# Building a Binder Around a Phenylalanine

A phenylalanine in one strand of the target anchors this site: it offers a broad aromatic face to a binder's helix, while its own strand can pair with a binder strand. The target is the biotin carboxyl carrier protein of acetyl-CoA carboxylase from Weissella, whose family carries biotin on a lysine. The binder is a small protein of strands and one main helix.

Target sequence: MDFSLADIQALMRDFENSSLREFKLDTDDTHLYLNKNEAQTTPVYQATTVDTPVTVDETLTITAPLVGTLYLASKPGVANFKQVGDPVSIGETVAIIESMKLMTEVHSEVAGTIVAINAENEAVVGYDDVLFTVQPN

Starting binder sequence: SPLRPIQALVRYRVEDGSVYFTVPLVDEDGRPMRASARAPLRGRTPLDVLMDFVVMLRRIMPRYRIEAGPSDVPGYFRLRLRPR

Folding the sequences together gives this model.
Amino acid sequence: MDFSLADIQALMRDFENSSLREFKLDTDDTHLYLNKNEAQTTPVYQATTVDTPVTVDETLTITAPLVGTLYLASKPGVANFKQVGDPVSIGETVAIIESMKLMTEVHSEVAGTIVAINAENEAVVGYDDVLFTVQPN
Amino acid sequence: SPLRPIQALVRYRVEDGSVYFTVPLVDEDGRPMRASARAPLRGRTPLDVLMDFVVMLRRIMPRYRIEAGPSDVPGYFRLRLRPR
Repeated sequence: MDFSLADIQALMRDFENSSLREFKLDTDDTHLYLNKNEAQTTPVYQATTVDTPVTVDETLTITAPLVGTLYLASKPGVANFKQVGDPVSIGETVAIIESMKLMTEVHSEVAGTIVAINAENEAVVGYDDVLFTVQPN
Repeated sequence: SPLRPIQALVRYRVEDGSVYFTVPLVDEDGRPMRASARAPLRGRTPLDVLMDFVVMLRRIMPRYRIEAGPSDVPGYFRLRLRPR
């Protein structure tokens, strides 16, 4: 993910106009950290003279084991295996991938809470595409 | 390649009069990314402050229409990101 100089300037302007005191963006190749200190004029304020980055909770992913068409439910008209906010256990089926008329169940290798779904029902997915993000217990 | 819609939970916690947000996302190539923020509440609710975080998310992900609101999961808000 690449930002132009203008993109960075606009982002910094929005940050300065906001109530946020810290903002962090992390990707494989982009790490952005913004911090603004308050003037120490009252005992109510925290002095933020040292950069204390916002702590990011660990999450795990469930990825596609093969290329194919993703189904989030066992059949049409049935509720999805998982929704955002649902718990998931190790070994639990979370999706199906159809490839060459073969239906393969996607089993979670992690346990926790589904905190993101990054794929659409009936979309073509590739090997290692992120399907779900899980917050461990 | 086409953008995928994202449904995500924004985790929040309140500590010492500040709210902390974190959310797992994906970039335009489907690669994992994460956004986090901290703000003082100053009499506002965490939901009120969430909108400042969403403004930042809209800036970093301009090809998405972003909706945010409460969720049924305690300690989380819901985001929905739809391609424009």

The phenylalanine is target Phe23. Binder Phe53, Met56 and Ile60, all on the helix, pack against it. Binder strand 3 pairs with the target strand holding Phe23, and binder strand 1 pairs with target Val115 and Ile117. Charged residues ring these contacts. Every structure and every effect on binding described here is computed by a predictive model, not measured in a laboratory.

Each step changes the running best, which is replaced only when a variant is predicted to bind better.

## Step 1: Arg4, Ala8, Ala37 and Arg38 substituted

Of the two, the running best and the variant with arginine 4 to alanine, alanine 8 to valine, alanine 37 to proline and arginine 38 to methionine, the better predicted binder is the running best, by a large margin. In it, loop residue Arg4 forms a salt bridge with target Asp129, and Arg38 in strand 3 forms one with target Glu22. Arg38 also pairs through its backbone with target Arg21 and Glu22, beside Ala37, which packs on Leu20 and Phe23. The variant has no reliable modelled pose. Losing two charges that face target acids probably hurts, though the four changes cannot be separated.

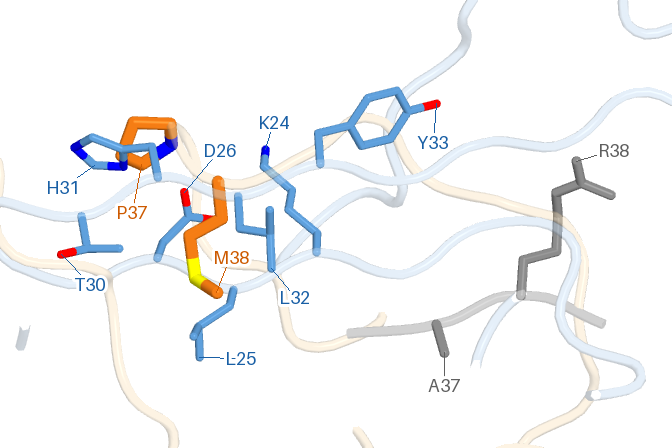
Arginine 38 to methionine and alanine 37 to proline, laid onto the earlier design's pose, with the old side chains gray, the new ones orange and target residues, including Lys24 and Leu25, blue. In every panel, a dashed line is a polar contact in that particular model; some don't hold up in repeat predictions, and the text doesn't count them.

## Step 2: aspartate 16 to serine

Relative to the running best, aspartate 16 to serine makes the binder a roughly equivalent predicted binder of the target. This loop residue has no lasting contact with the target, either as aspartate or as serine. That probably explains the indifference. The running best keeps its aspartate.

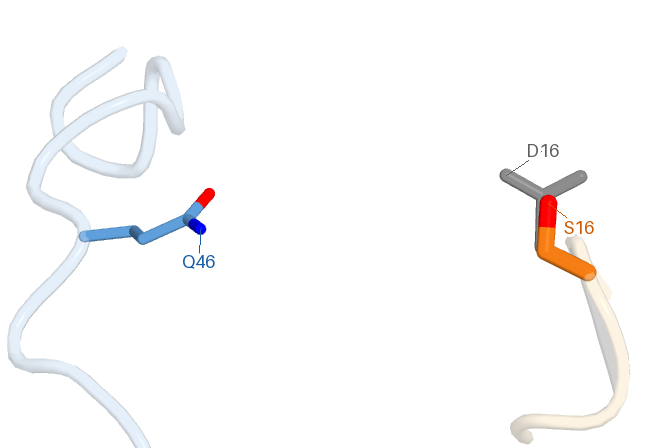
Aspartate 16 to serine, with target Gln46 drawn.

## Step 3: Pro24, Asp52, Ile60 and Tyr76 substituted

Following proline 24 to aspartate, aspartate 52 to arginine, isoleucine 60 to arginine and tyrosine 76 to methionine, predicted binding to the target is greatly reduced, and the running best stands. There, Ile60 sits on the helix among target Phe3, Leu11, Phe23 and Leu25. Asp52, near the same helix's start, hydrogen-bonds to target Ser19, while Pro24 and Tyr76 both pack on Val115. No dependable pose remains for the variant. A charged arginine is likely a poor fit for Ile60's greasy surroundings, but the other changes may share the blame.

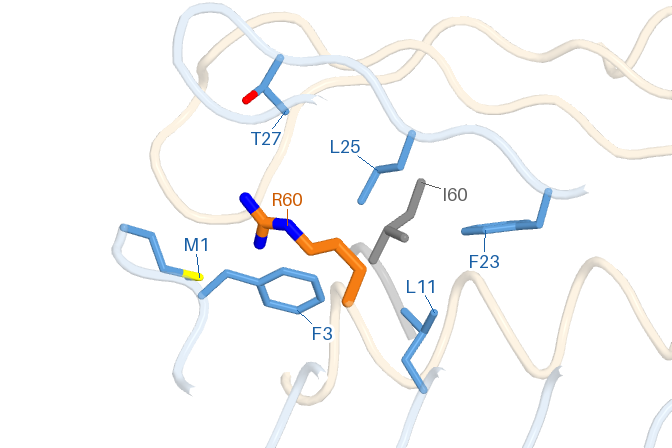
Isoleucine 60 to arginine, with target residues including Phe3, Leu11, Phe23 and Leu25.

## Step 4: Phe21, Thr22, Pro24 and Val73 substituted

If phenylalanine 21 to methionine, threonine 22 to isoleucine, proline 24 to glutamate and valine 73 to methionine were made together, predicted binding would probably be badly compromised. The running best is retained. Pro24, in strand 2, packs on target Val115 and Thr133; Glu24 has only a slight contact with Tyr127. Phe21 lacks a steady contact before and after, and Thr22 and Val73 lose slight ones. The binder also shifts, giving up Arg4's salt bridge with target Asp129 and Gln7's backbone pairing with Ile117. Glutamate's charge probably suits the Val115 surface poorly, though the group is not separable.

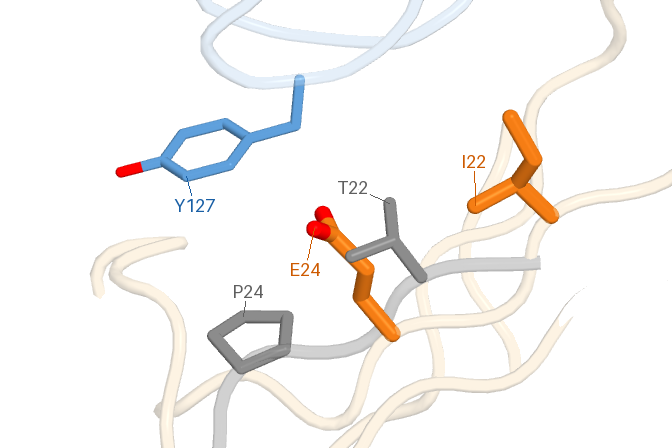
Proline 24 to glutamate and threonine 22 to isoleucine, the old binder laid onto the new pose, with target Tyr127.

## Step 5: Ala8, Ser36, Val55 and Tyr76 substituted

After alanine 8 to serine, serine 36 to asparagine, valine 55 to isoleucine and tyrosine 76 to tryptophan, the binder is predicted to bind much more loosely, so the running best is unchanged. Ser36, in strand 3, pairs through its backbone with target Lys24 and packs on Val54. Val55, on the helix, rests on Asp14; Tyr76 packs on Val115, and Ala8 makes light contact nearby. The model gives no trustworthy placement for the new side chains. The contacts therefore cannot say which of these fairly modest changes matters.

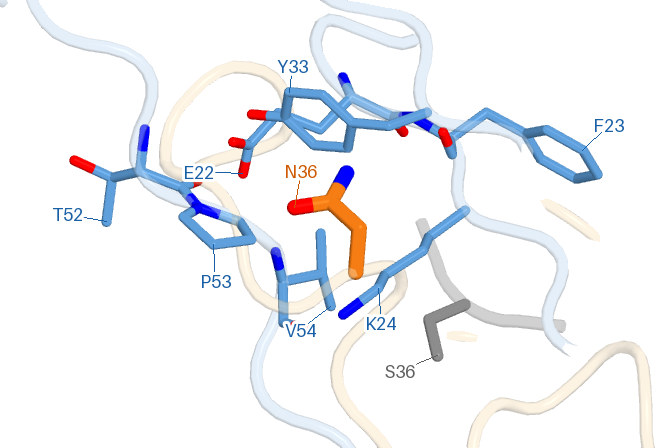
Serine 36 to asparagine, laid onto the earlier design's pose, with target residues including Lys24 and Val54.

## Step 6: methionine 33 to leucine

Of the two, the running best and the methionine 33 to leucine variant, the better predicted binder is the running best, by a wide margin. Met33, in strand 3, packs on target Met1 and Thr27. Leucine is also greasy, yet with it the model loses a confident pose. This change was made alone, so the predicted loss belongs to it. The contacts do not explain its size; leucine's shorter, branched shape is one possible factor.

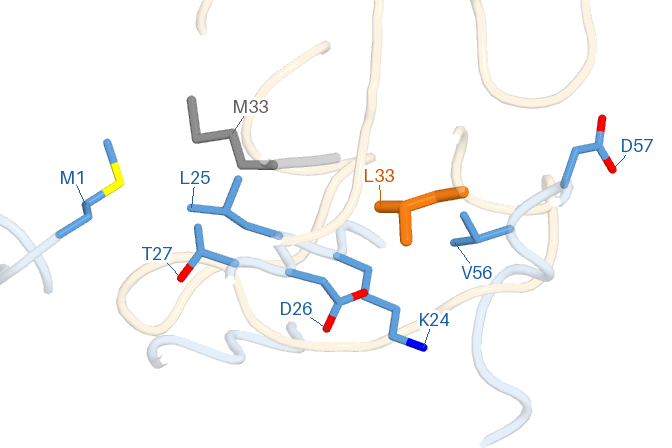
Methionine 33 to leucine, laid onto the earlier design's pose, with target residues including Met1 and Thr27.

## Step 7: Ala8, Arg38, Arg42 and Val49 substituted

Relative to the running best, alanine 8 to glycine, arginine 38 to valine, arginine 42 to methionine and valine 49 to methionine make the binder a far poorer predicted binder. The running best holds. Its Arg38 has the salt bridge with target Glu22, and loop residue Arg42 has another with target Glu38, although it also lies near the like-charged target Arg21. Ala8 and Val49 touch the target only lightly. With no reliable pose for the variant, the likeliest reason is the loss of positive charge facing target acids, but this remains a joint result.

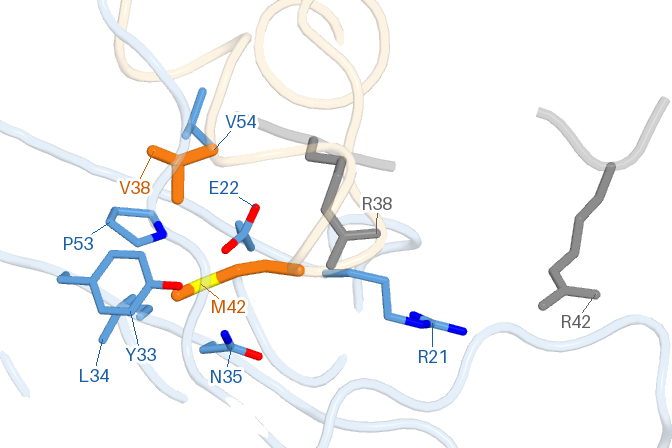
Arginine 38 to valine and arginine 42 to methionine, laid onto the earlier design's pose, with target residues including Arg21 and Glu22.

## Step 8: Pro24 and Val55 substituted

Following proline 24 to tryptophan and valine 55 to glutamate, predicted binding to the target is enhanced, and this variant becomes the running best. Trp24 keeps the packing on target Val115 and adds Thr59 and Gln135, while Pro24's contact with Thr133 goes. On the helix, Glu55 loses Val55's contact with Asp14. Elsewhere, Arg34 exchanges hydrogen bonds at Asp57 and Thr59 for a salt bridge with Asp26. Tryptophan's large aromatic surface plausibly helps, but the two substitutions were not tested apart.

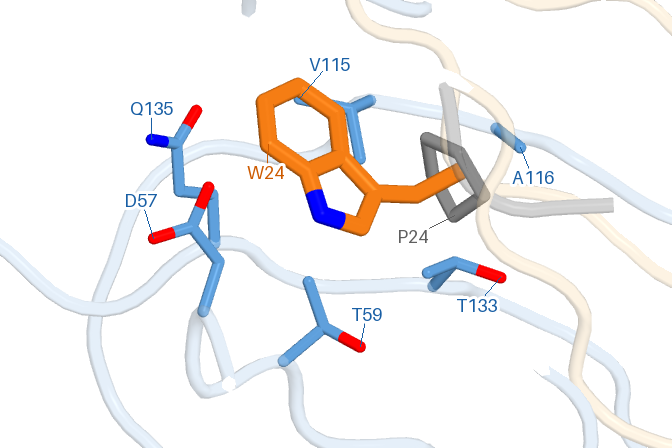
Proline 24 to tryptophan, with target residues including Thr59, Val115 and Gln135.

## Step 9: Leu25, Val26, Arg34 and Ser36 substituted

If leucine 25 to tyrosine, valine 26 to asparagine, arginine 34 to leucine and serine 36 to leucine were made, predicted binding would probably be severely compromised. The running best stays. Leu34 keeps the strand's backbone pairing with target Asp26 but loses arginine's salt bridge to it. Asn26 swaps Val26's packing on Asn118 and Val130 for slight contacts, and Tyr25 loses leucine's light ones. Leu36 gains packing on Lys24, evidently without rescuing the design. The missing charge pair is a likely contributor, within a group that cannot be divided.

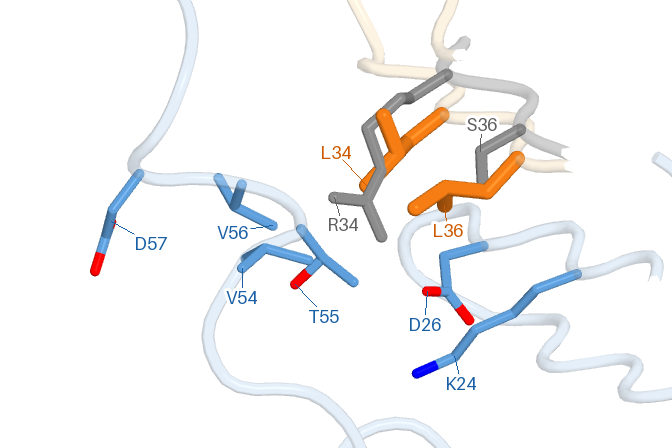
Arginine 34 to leucine and serine 36 to leucine, with target residues including Lys24 and Asp26.

## Step 10: Arg4, Gly30, Ser36 and Met56 substituted

After arginine 4 to histidine, glycine 30 to leucine, serine 36 to glutamate and methionine 56 to tyrosine, the binder is predicted to bind more loosely, and the running best is kept. Tyr56 holds the helix's packing on target Leu11, Asp14, Phe15 and Phe23, and even adds a hydrogen bond to Leu11's backbone. Leu30 gains packing on Asp129. Against this, His4 loses the salt bridge with Asp129, and Glu36 sits near the like-charged Asp26. Those charge effects may outweigh the gains, though no single change can be blamed.

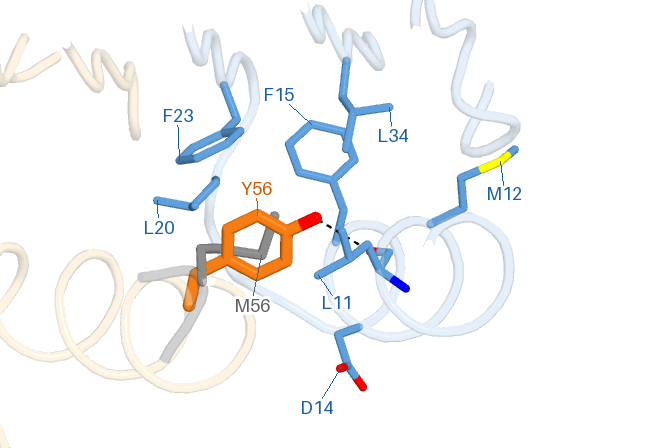
Methionine 56 to tyrosine, with target residues including Leu11, Phe15 and Phe23.

## Step 11: Pro32, Ala37, Ala39 and Arg44 substituted

Of the two, the running best and the variant with proline 32 to aspartate, alanine 37 to valine, alanine 39 to phenylalanine and arginine 44 to glutamine, the running best is by far the better predicted binder. In strand 3, its small Ala37 and Ala39 pack on target Leu20, with Ala37 also reaching Phe23. Arg44 hydrogen-bonds to Ser19, and Pro32 makes light contacts around Asp26. The variant yields no dependable pose. Bulkier side chains may crowd the Leu20 surface, but the contacts cannot confirm it.

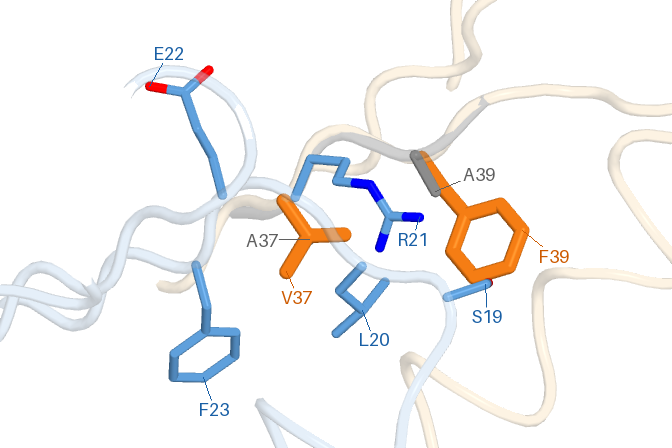
Alanine 37 to valine and alanine 39 to phenylalanine, laid onto the earlier design's pose, with target residues including Leu20 and Phe23.

## Step 12: Arg11, Leu25, Asp52 and Arg65 substituted

Relative to the running best, arginine 11 to leucine, leucine 25 to methionine, aspartate 52 to glutamate and arginine 65 to glutamate make the binder a better predicted binder, and all four are carried forward. Glu52 keeps aspartate's hydrogen bonds to target Ser19 and its packing on Ser18 and Leu20, and adds packing on Ser19. Leu11 drops a slight contact with Gln135, Met25 keeps its light touches, and residue 65 has no steady contact either way. Glutamate's extra length may help at position 52, but the gain belongs to the set.

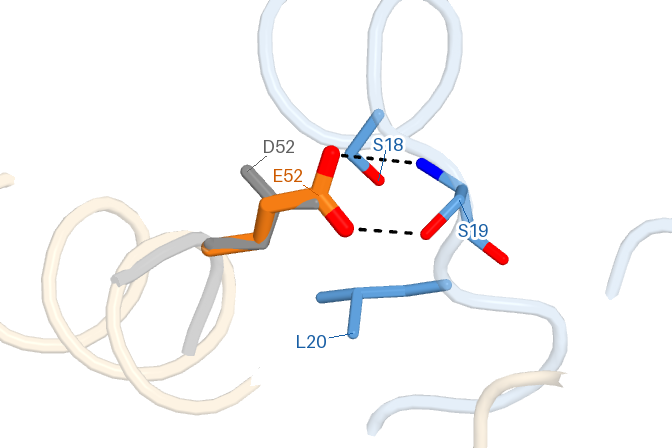
Aspartate 52 to glutamate, with target Ser18, Ser19 and Leu20.

## Step 13: Arg4, Trp24, Val26 and Met33 substituted

Following arginine 4 to histidine, tryptophan 24 to tyrosine, valine 26 to isoleucine and methionine 33 to asparagine, predicted binding to the target is sharply reduced. The running best remains. Tyr24 still packs on target Thr59 but loses Val115 and Gln135. His4 gives up the salt bridge with Asp129, Asn33 no longer packs on Leu25, and Ile26 keeps its packing but not its backbone hydrogen bond to Asn118. Less aromatic surface and a lost charge pair are both plausible causes, and the group does not tell them apart.

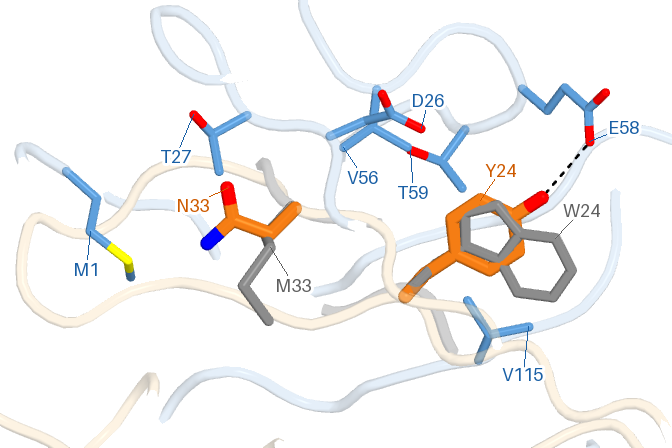
Tryptophan 24 to tyrosine and methionine 33 to asparagine, with target residues including Thr27, Thr59 and Val115.

## Step 14: Trp24 and Ala35 substituted

If tryptophan 24 to leucine and alanine 35 to tyrosine were made, predicted binding would probably be heavily compromised, so neither is adopted. Leu24 packs only on target Thr133, where Trp24 covers Thr59, Val115 and Gln135. Tyr35, in strand 3, gains packing on Leu25. Binder Asp27 meanwhile loses its packing on Met1. Leucine's smaller surface probably matters, but the tyrosine could also be responsible.

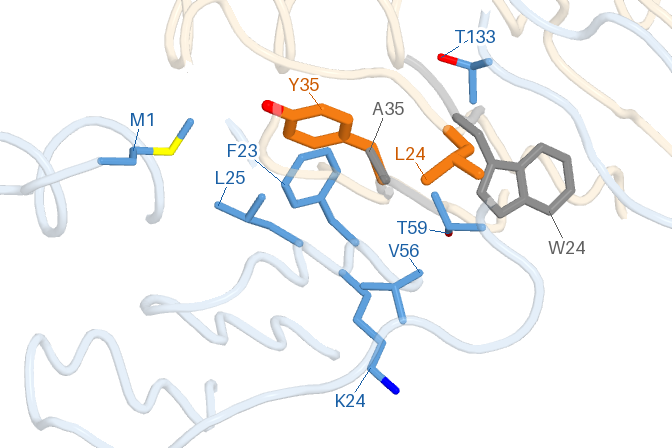
Tryptophan 24 to leucine and alanine 35 to tyrosine, with target residues including Leu25, Thr59 and Thr133.

## Step 15: proline 5 to asparagine

After proline 5 to asparagine, the binder is predicted to bind more tightly, and the variant becomes the running best. Pro5, in the loop before strand 1, only packs on target Glu120. Asn5 keeps that packing and adds backbone hydrogen bonds to Ala119 and Glu120. Arg34 also gains packing on Glu58, while Arg31 loses a salt bridge with Asp28. Proline's ring limits backbone hydrogen bonding, so its removal probably allows the new bonds. The substitution was made alone, so the predicted gain is its own.

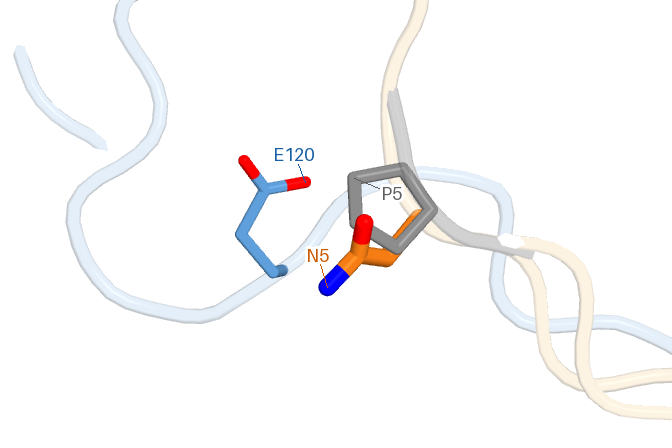
Proline 5 to asparagine, with target Glu120.

## Step 16: Leu9 and Arg34 substituted

Of the two, the running best and the variant with leucine 9 to lysine and arginine 34 to phenylalanine, the better predicted binder is the running best, by a large margin. Leu9, in strand 1, packs on target Val84 and pairs through its backbone with Val115; Lys9 holds neither contact. Phe34 keeps the backbone pairing with Asp26 but loses the salt bridges with Asp26 and Glu58. The pose shifts, and Arg4 loses its packing on Ala119 and Val125. Removing a positive charge that faces two acids likely hurts, though Lys9 may contribute as much.

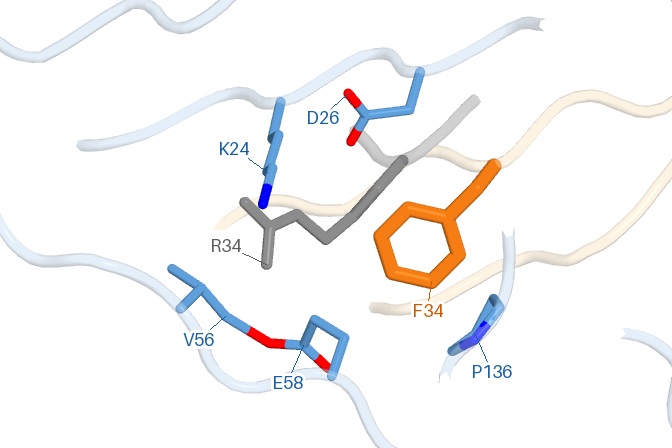
Arginine 34 to phenylalanine, with target residues including Asp26 and Glu58.

## The overall best

The best design is the one reached with asparagine 5. It also carries Leu11, Trp24, Met25, Glu52, Glu55 and Glu65, and is predicted to bind far better than the starting design.

Final binder sequence: SPLRNIQALVLYRVEDGSVYFTVWMVDEDGRPMRASARAPLRGRTPLDVLMEFVEMLRRIMPRYEIEAGPSDVPGYFRLRLRPR

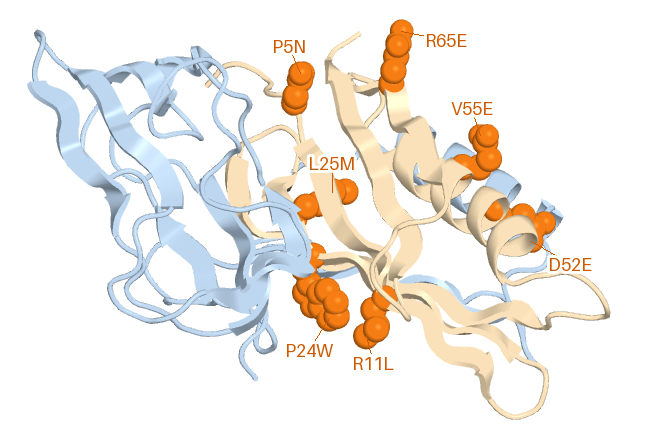
The whole final complex, target pale blue and binder pale orange, with side chains that differ from the start shown as orange spheres.

## What this target wants from a binder

The predictions favor a greasy helix face over target Phe23, Leu11 and Phe15, supplied by Phe53, Met56 and Ile60. Arginine at 60 and tyrosine at 56 both appeared in losing groups, so keeping the originals is the cautious choice.

Position 24 favors a large aromatic side chain over Val115 and Thr59. Tryptophan came with a gain, while aspartate, glutamate, tyrosine and leucine all came with large losses, always alongside other changes.

Around the rim, the target's acids favor arginine: position 4 facing Asp129, 34 facing Asp26 and Glu58, and 38 facing Glu22. Every replacement tried there accompanied a predicted loss. At position 52, an acid that hydrogen-bonds to Ser19 is favored, and arginine is best avoided.

Strand 3 favors small residues at 36, 37 and 39, though that evidence comes only from groups. Met33 is firmer: leucine alone was predicted to be very costly. Asn5 is the clearest gain, adding backbone hydrogen bonds where proline made none. Away from the interface, as at position 16, a change may make little difference.